# Mutating a minibinder against a Toprim domain protein

The target was a Toprim domain-containing protein from Methanosarcinales, possibly just one domain of it.

Target sequence: MGWWEEVRCDERIELLIQTLEELKELSNDGIPIVVEGIRDVRTLRALGIEGQIIHLGHGSVINFAEELGRRYSEIIILTDWDKRGDELSQRIAKSFRALGGKPNTRIRGRFKKLAMRDTKDVEGLYGLFLKISH

Its site was mostly helical, with hydrophobic side chains flanked by charged ones. The binder was a 69-residue minibinder.

Starting binder sequence: QLSKKTKRRLAKILLSIIRHRLQEARESGDASKAEEYEKQYEKLKSLMDGADNDEGIDKVFEYFEKENQ

The two are predicted to dock like this:
């Protein structure tokens, strides 16, 4: 049982907000956010993300990461924080790094730690923010 | 218990959510929902702009909860 896992509800909320604000700052600086699907894109827009958001297509993860590496030096990987999303995050990050890019998985890691008990993706974060507003 | 600063930051997130709902309603051609969300957005923004203390920010959340039950 870690210190983080015993953080009070109000402290967890504060850290979730801080993480979203950091995501917005990085996105406003031009770093694209990579998500699994179109619903994630819509959710991030609803949460105030205005920068570029790119969702996975049907093609291979390696080809996807190669295309990203040709266009960007940095990306933020924000796949779902379930088992499949963990695997996607690792594969995209590995391929992108091999092309000389700097993948950011820290934002995803923070959301996972703060919200895993309540949510499994950014869509769940949207619901969580609505819930704590009551 | 959330600080005044944190409450204001959360309120900005809620305002963003309403703004996005308004945008979606306009894009879908749902004039009734667009009008509803426009009123909510303008009221929430007005409440946030006038909020200098915890009581002012609490009104933002009370309005949001009332309209989004």
């Amino acid at each position: 049982m870690g210190w983080w896992e015993e953080v009070r509800c109000d402290e967890r909320i504060e850290l979730l907000i801080q993480t979203l604000e950091e995501l917005k700052e990085l996105s406003n600086d031009g770093i694209p956010i990579v998500v699994e699907g179109i619903r994630d894109v819509r959710t991030l827009r609803a949460l105030g993300i205005e920068g570029q958001i790119i969702h996975l297509g049907h093609g291979s993860v390696i080809n996807f990461a190669e295309e990203l590496g040709r266009r960007y030096s940095e990306i933020i990987i924000l796949t779902d924080w379930d088992k499949r999303g963990d695997e996607l995050s690792q594969r995209i990050a590995k391929s992108f790094r091999a092309l000389g890019g700097k993948p950011n998985t820290r934002i995803r890691g923070r959301f996972k730690k703060l919200a895993m008990r309540d949510t499994k993706d950014v869509e769940g974060l949207y619901g969580l923010f609505l819930k704590i507003s009551h | 218990q959330l600080s005044k600063k944190t409450k204001r930051r959360l309120a900005k997130i809620l305002l963003s959510i309403i703004r996005h709902r308004l945008q979606e309603a306009r894009e879908s051609g749902d004039a009734s929902k667009a009008e509803e969300y426009e009123k909510q957005y303008e009221k929430l923004k007005s409440l946030m702009d006038g909020a200098d203390n915890d009581e002012g920010i609490d009104k933002v959340f009370e309005y949001f909860e009332k309209e989004n039950q």

The binder's first helix lay across target Ile17, Leu20, Leu47, Tyr126, Phe129 and Leu130, and its third helix met the target's C-terminal end. All structures and binding outcomes here were computed, not measured. Each round was compared with the template, the best design up to that point.

## Round 1: threonine 6 to asparagine

With threonine 6 changed to asparagine, predicted binding held steady, and the template was kept. Asn6 still touched target Glu14 but lacked the threonine's hydrogen bond to it, suggesting that this bond contributed little.

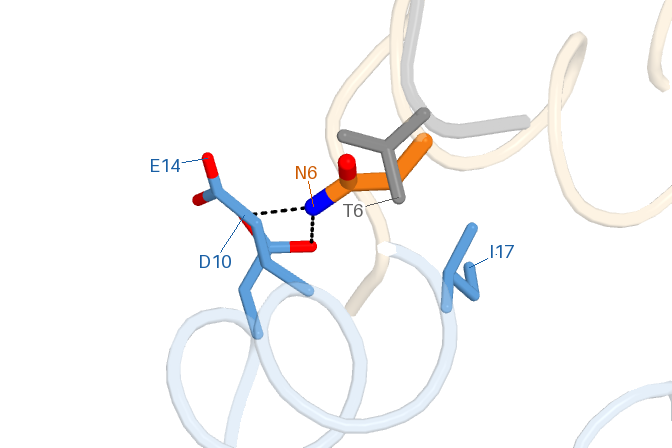
Threonine 6 to asparagine near target Asp10, Glu14 and Ile17, with the old side chain gray, the new one orange and target residues blue. Only one of the repeated predictions is pictured each time, with dashes for its possible hydrogen bonds; the text follows the consensus of the predictions, so the two can differ.

## Round 2: threonine 6 to isoleucine and arginine 9 to tyrosine

This double mutant's predicted binding was greatly diminished. It could not be placed reliably on the target, so its contacts were unknown. Isoleucine could not repeat the hydrogen bond to target Glu14, nor tyrosine the salt bridge to target Glu21, but the two effects could not be separated.

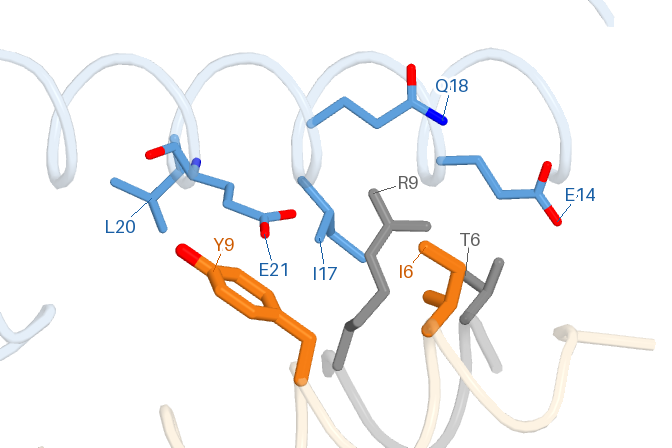
Threonine 6 to isoleucine and arginine 9 to tyrosine near target Glu14, Ile17 and Glu21.

## Round 3: arginine 21 to leucine

For predicted binding, arginine 21 to leucine was harmful. Arg21 had hydrogen-bonded to target Tyr126, whereas leucine only rested against Tyr126, Val122 and Glu123. Contacts also shifted elsewhere along the helix, and the added packing apparently did not compensate.

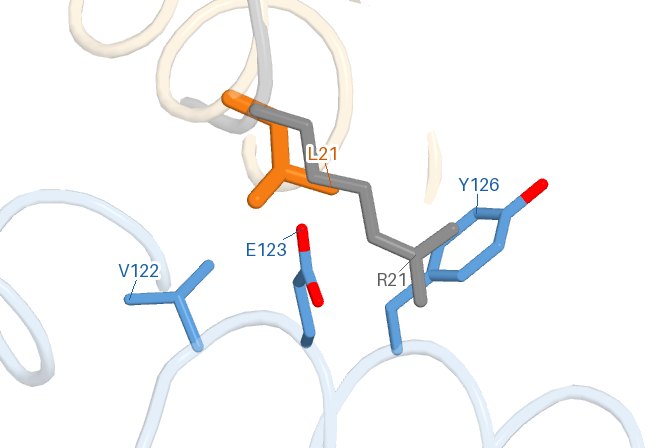
Arginine 21 to leucine near target Val122, Glu123 and Tyr126, with the old binder laid onto the new pose.

## Round 4: isoleucine 17 to valine

The binder's isoleucine 17 to valine variant showed sharply reduced binding in the prediction. Isoleucine had reached target Leu47, Tyr126 and Leu130. Valine kept the backbone hydrogen bond to target Ala46 and touched Ala46 and Tyr126, but lost both leucines. One carbon shorter, it probably left this hydrophobic patch underfilled.

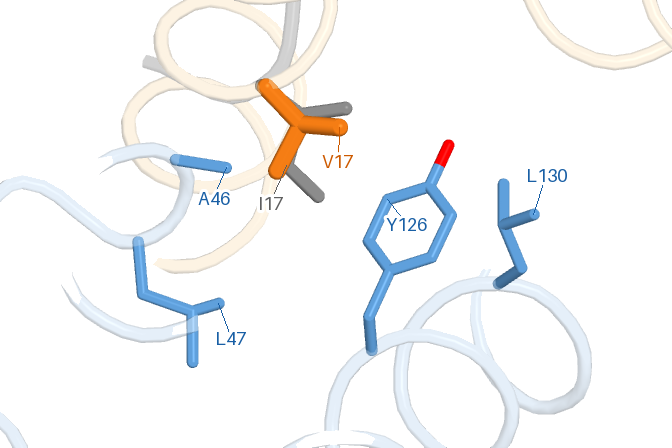
Isoleucine 17 to valine near target Ala46, Leu47, Tyr126 and Leu130.

## Round 5: arginine 21 to glutamate

When arginine 21 became glutamate, expected binding was poorer. Glutamate also hydrogen-bonded to target Tyr126, so the contacts did not explain the loss. Arginine's length or positive charge may have mattered beyond the bond itself.

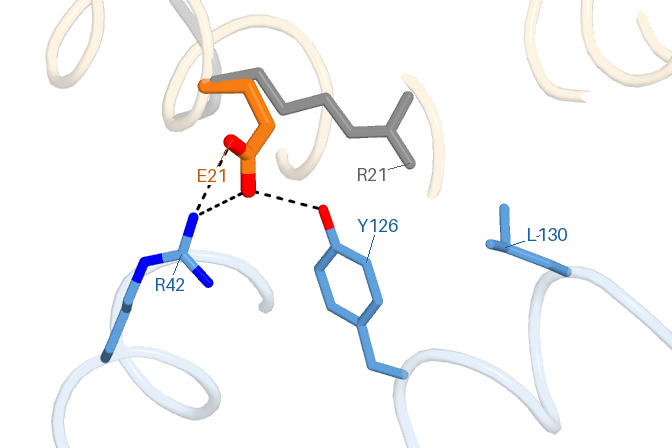
Arginine 21 to glutamate near target Arg42, Tyr126 and Leu130.

## Round 6: glutamate 24 to arginine

With glutamate 24 changed to arginine, predicted binding weakened. Glu24 had only grazed target Arg42. The new arginine lay against it, bringing two positive charges together, and repulsion was the likely cost.

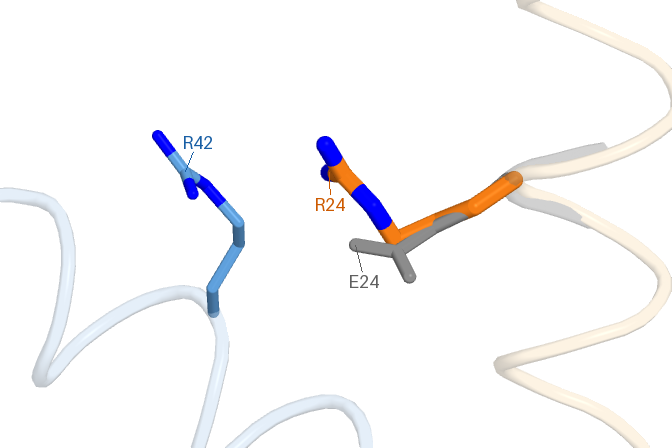
Glutamate 24 to arginine near target Arg42.

## Round 7: leucine 10 to arginine

The leucine 10 to arginine mutant had diminished binding in the model. Leu10 had packed against target Ile132. Arginine kept that contact, added target Ile17 and Ser133, and hydrogen-bonded to the backbone of Ile132 and His134. However, binder Ser16 lost its bonds to the target backbone, and a charge may have sat poorly among the isoleucines.

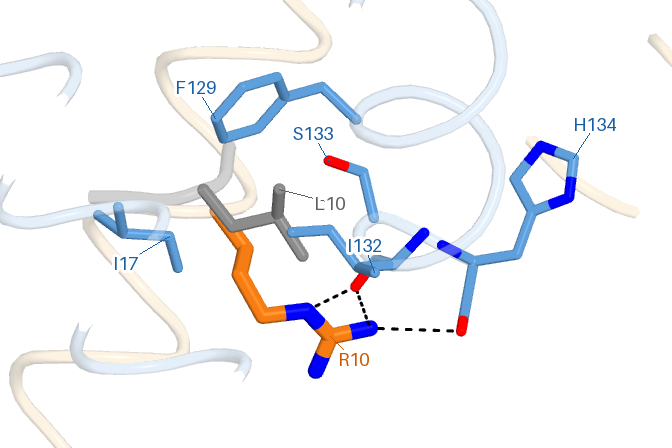
Leucine 10 to arginine near target Ile17, Ile132, Ser133 and His134.

## Round 8: leucine 10 to isoleucine

For predicted binding, leucine 10 to isoleucine was very harmful. The side chain left target Ile132 and touched target Ile17 instead. Since the two residues are isomers, shape was the likely issue: isoleucine branches closer to the backbone.

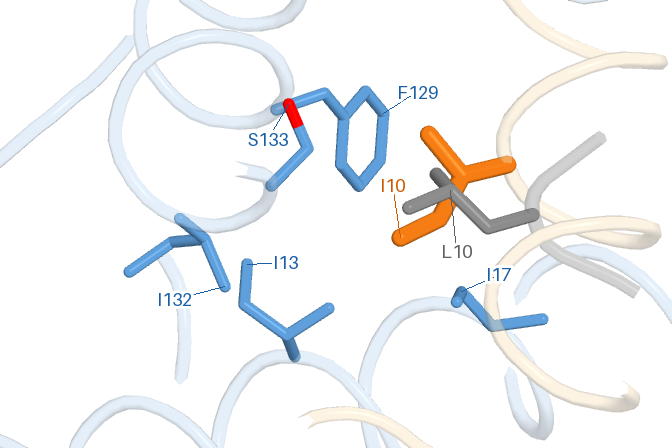
Leucine 10 to isoleucine near target Ile13, Ile17, Phe129 and Ile132.

## Round 9: isoleucine 17 to serine

The binder's isoleucine 17 to serine variant showed reduced predicted binding. Serine touched only target Ala46, giving up the backbone hydrogen bond and the packing against Leu47, Tyr126 and Leu130. This again suggested a need for hydrophobic bulk, though the contacts did not explain why serine cost less than valine.

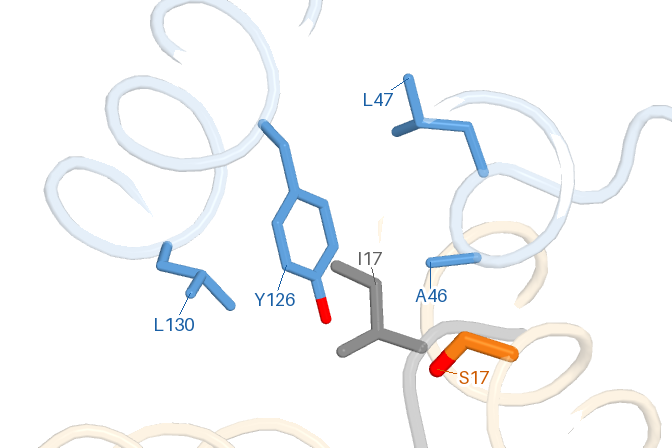
Isoleucine 17 to serine near target Ala46, Leu47, Tyr126 and Leu130.

## Round 10: glutamine 1 to histidine and arginine 9 to lysine

When these mutations were made together, expected binding was poorer. His1 preserved the backbone hydrogen bond to target Asp10. Lys9 still touched target Ile17 and Glu21 but formed no salt bridge, and binder Thr6 lost its bond to target Glu14. The missing bridge was a plausible cause, though neither mutation was tested alone.

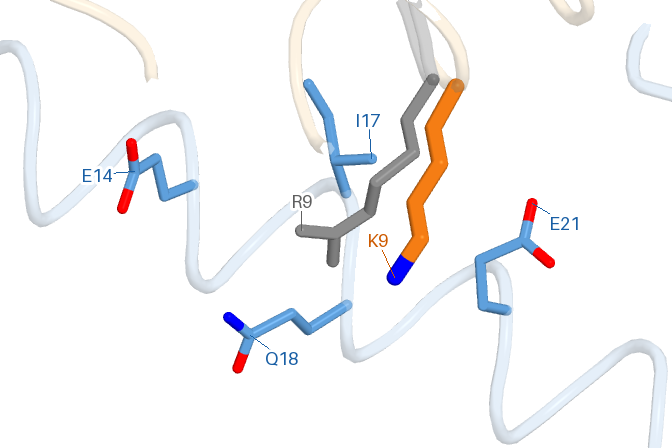
Arginine 9 to lysine near target Glu14, Ile17, Gln18 and Glu21.

## Round 11: leucine 14 to glutamine

With leucine 14 changed to glutamine, modelled binding weakened. Glutamine kept the contact with target Ser133 and added a hydrogen bond to it. That bond perhaps failed to repay the cost of shielding a polar amide from water.

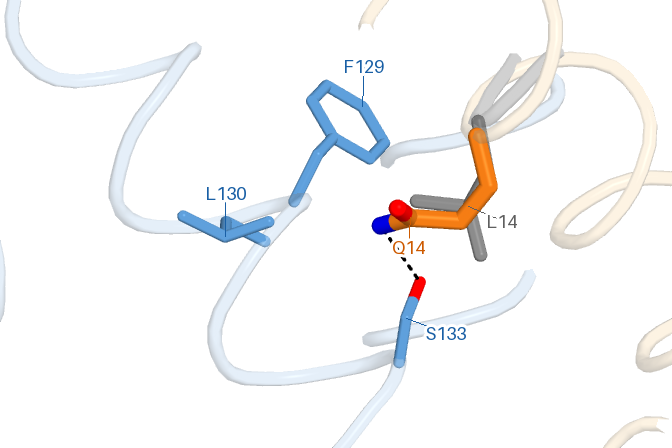
Leucine 14 to glutamine near target Phe129, Leu130 and Ser133.

## Round 12: leucine 10 to methionine and glutamate 24 to glutamine

This double mutant's predicted binding was greatly diminished. Met10 added target Ile17 and Phe129 to its Ile132 contact, while Gln24 made no lasting contact and binder Phe64 lost target Leu130. Either mutation could have been responsible.

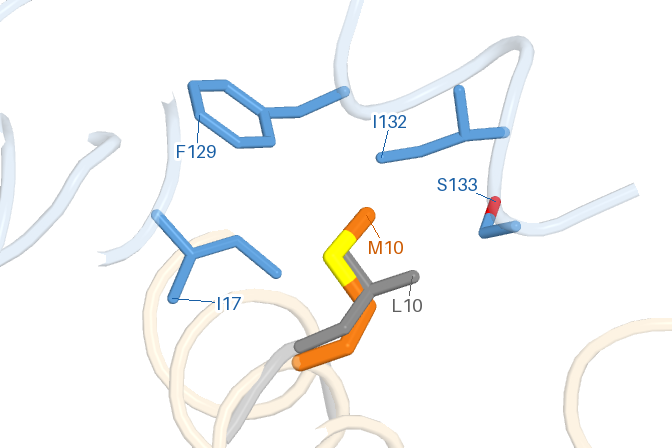
Leucine 10 to methionine near target Ile17, Phe129, Ile132 and Ser133.

## Round 13: histidine 20 to phenylalanine

For predicted binding, histidine 20 to phenylalanine was beneficial, and this design became the template. His20 had lain against target Arg45 and Ala46, and phenylalanine also reached Arg42. Its larger, nonpolar ring probably suited the arginines' aliphatic stems and flat charged ends. The gain came even though binder Ser16 lost its hydrogen bonds to the backbone of target Ala46 and Gly48.

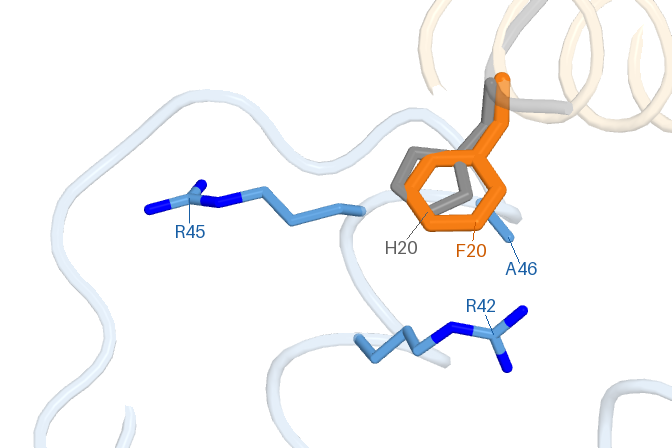
Histidine 20 to phenylalanine near target Arg42, Arg45 and Ala46.

## Round 14: threonine 6 to leucine and glutamate 65 to arginine

This variant showed improved predicted binding, and both mutations joined Phe20 in the template. Leu6 gave up the hydrogen bond to target Glu14 but packed against both Glu14 and Ile17. In the third helix, Glu65 had only brushed target His134, whereas Arg65 lay against it and hydrogen-bonded to the backbone of target Ser133. Either or both could have produced the gain.

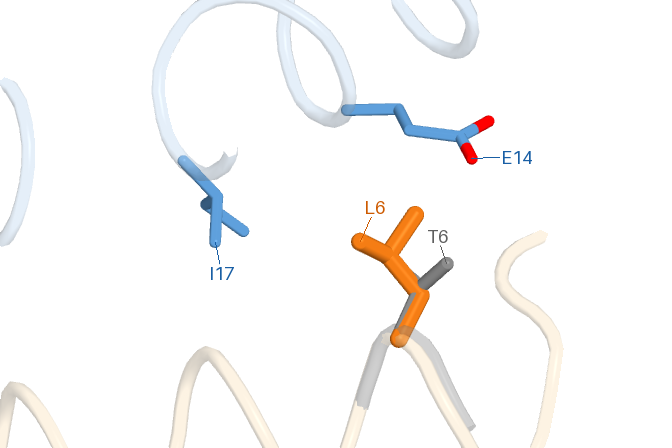
Threonine 6 to leucine near target Glu14 and Ile17.

## Round 15: leucine 14 to phenylalanine

When leucine 14 became phenylalanine, expected binding was poorer. Both residues touched target Ser133, so the contacts offered no explanation. Together with the glutamine result, this suggested a preference for a medium-sized aliphatic side chain.

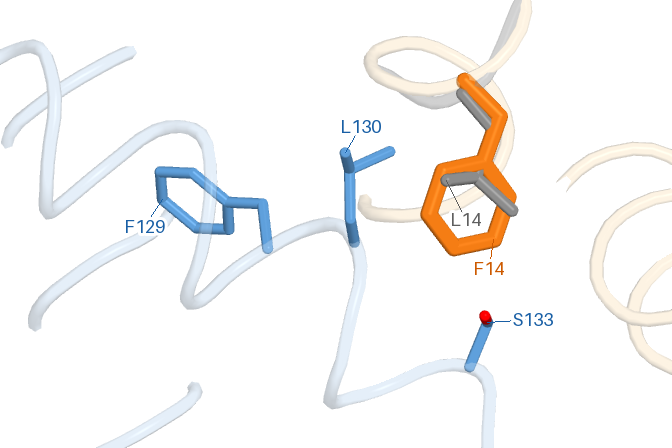
Leucine 14 to phenylalanine near target Phe129, Leu130 and Ser133.

## Round 16: phenylalanine 64 to arginine

With phenylalanine 64 changed to arginine, predicted binding weakened. The ring had packed against target Leu130, while arginine only skimmed Leu130 and Ser133. A flexible, charged side chain was probably poor cover for that leucine.

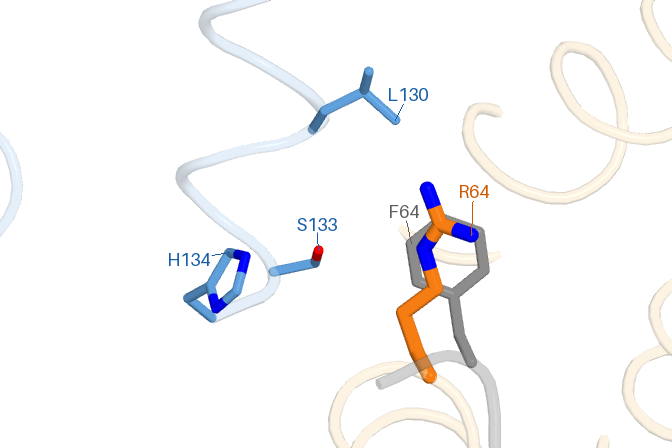
Phenylalanine 64 to arginine near target Leu130, Ser133 and His134.

## Round 17: arginine 9 to alanine

The arginine 9 to alanine mutant had greatly diminished predicted binding. In this template, Arg9 formed salt bridges with target Glu14 and Glu21 and lay across target Ile17. Alanine merely touched Glu21, and binder Ile13 and Phe61 also lost contacts. This single mutation isolated Arg9's importance, which probably came from both charge and reach.

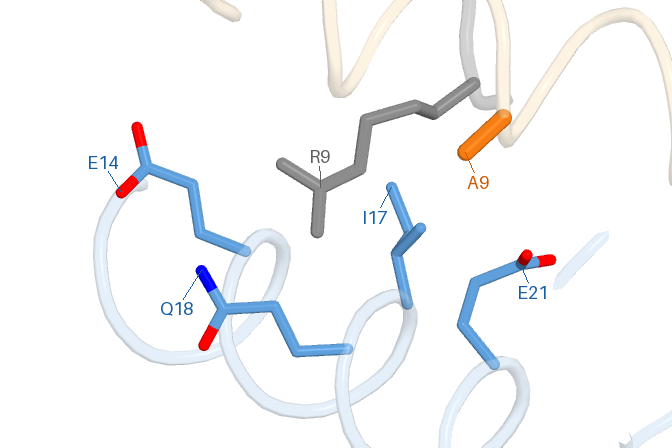
Arginine 9 to alanine near target Glu14, Ile17, Gln18 and Glu21.

## Round 18: arginine 21 to leucine and asparagine 53 to aspartate

For predicted binding, this pair was harmful. Leu21 lost the hydrogen bond to target Tyr126, only grazing it and Arg42, and binder Ile17 lost target Leu130. Loop position 53 made no lasting target contact before or after. Leucine was the likelier cause, given its effect alone in round 3.

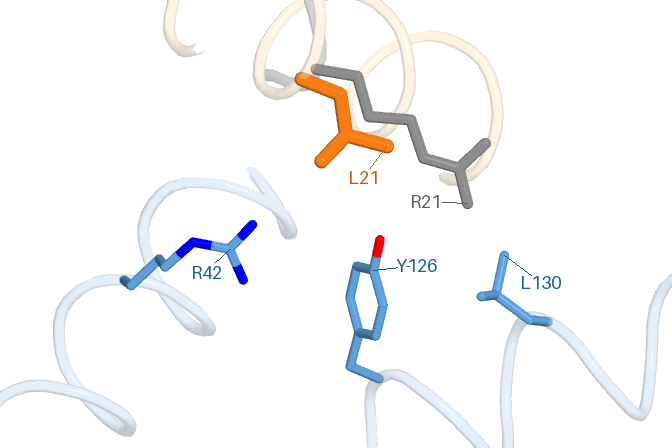
Arginine 21 to leucine near target Arg42, Tyr126 and Leu130.

## The best design

The best design came from round 14 and carried threonine 6 to leucine, histidine 20 to phenylalanine and glutamate 65 to arginine. It was predicted to bind better than the starting design, with a confidently modelled interface.

Final binder sequence: QLSKKLKRRLAKILLSIIRFRLQEARESGDASKAEEYEKQYEKLKSLMDGADNDEGIDKVFEYFRKENQ

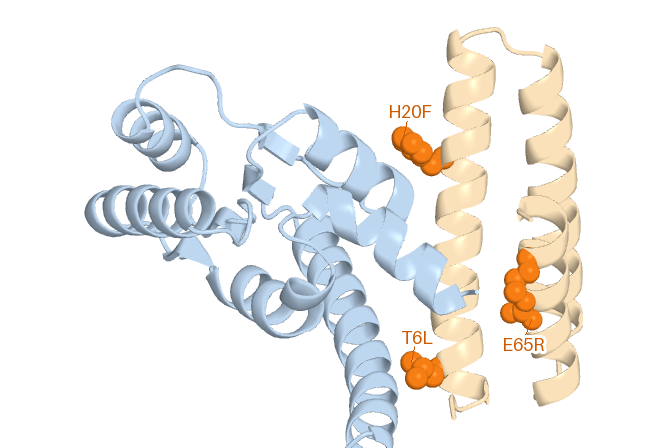
The whole final complex, with the target pale blue, the binder pale orange and side chains that differ from the start as orange spheres.

## What this target wants from a binder

The predictions favored a first helix with closely fitted hydrophobic side chains: binder Ile17 against target Leu47, Tyr126 and Leu130, Leu10 against target Ile132, and Leu14 beside target Ser133. Binder Ile13 also packed there but was never varied. Phenylalanine was preferred at position 20, against target Arg42 and Arg45, and at position 64, over target Leu130.

Around this core, they favored Arg9 between target Glu14 and Glu21, Arg21 at target Tyr126, and Glu24, which formed a salt bridge with target Arg42 in the final model. Leu6 and Arg65 were supported only as a pair.

They disfavored shortening binder residue 9 or 17, replacing the leucines at 10 and 14, and placing a positive charge at 24 or 64. Extra hydrogen bonds at 10 and 14 did not make up for losing leucine.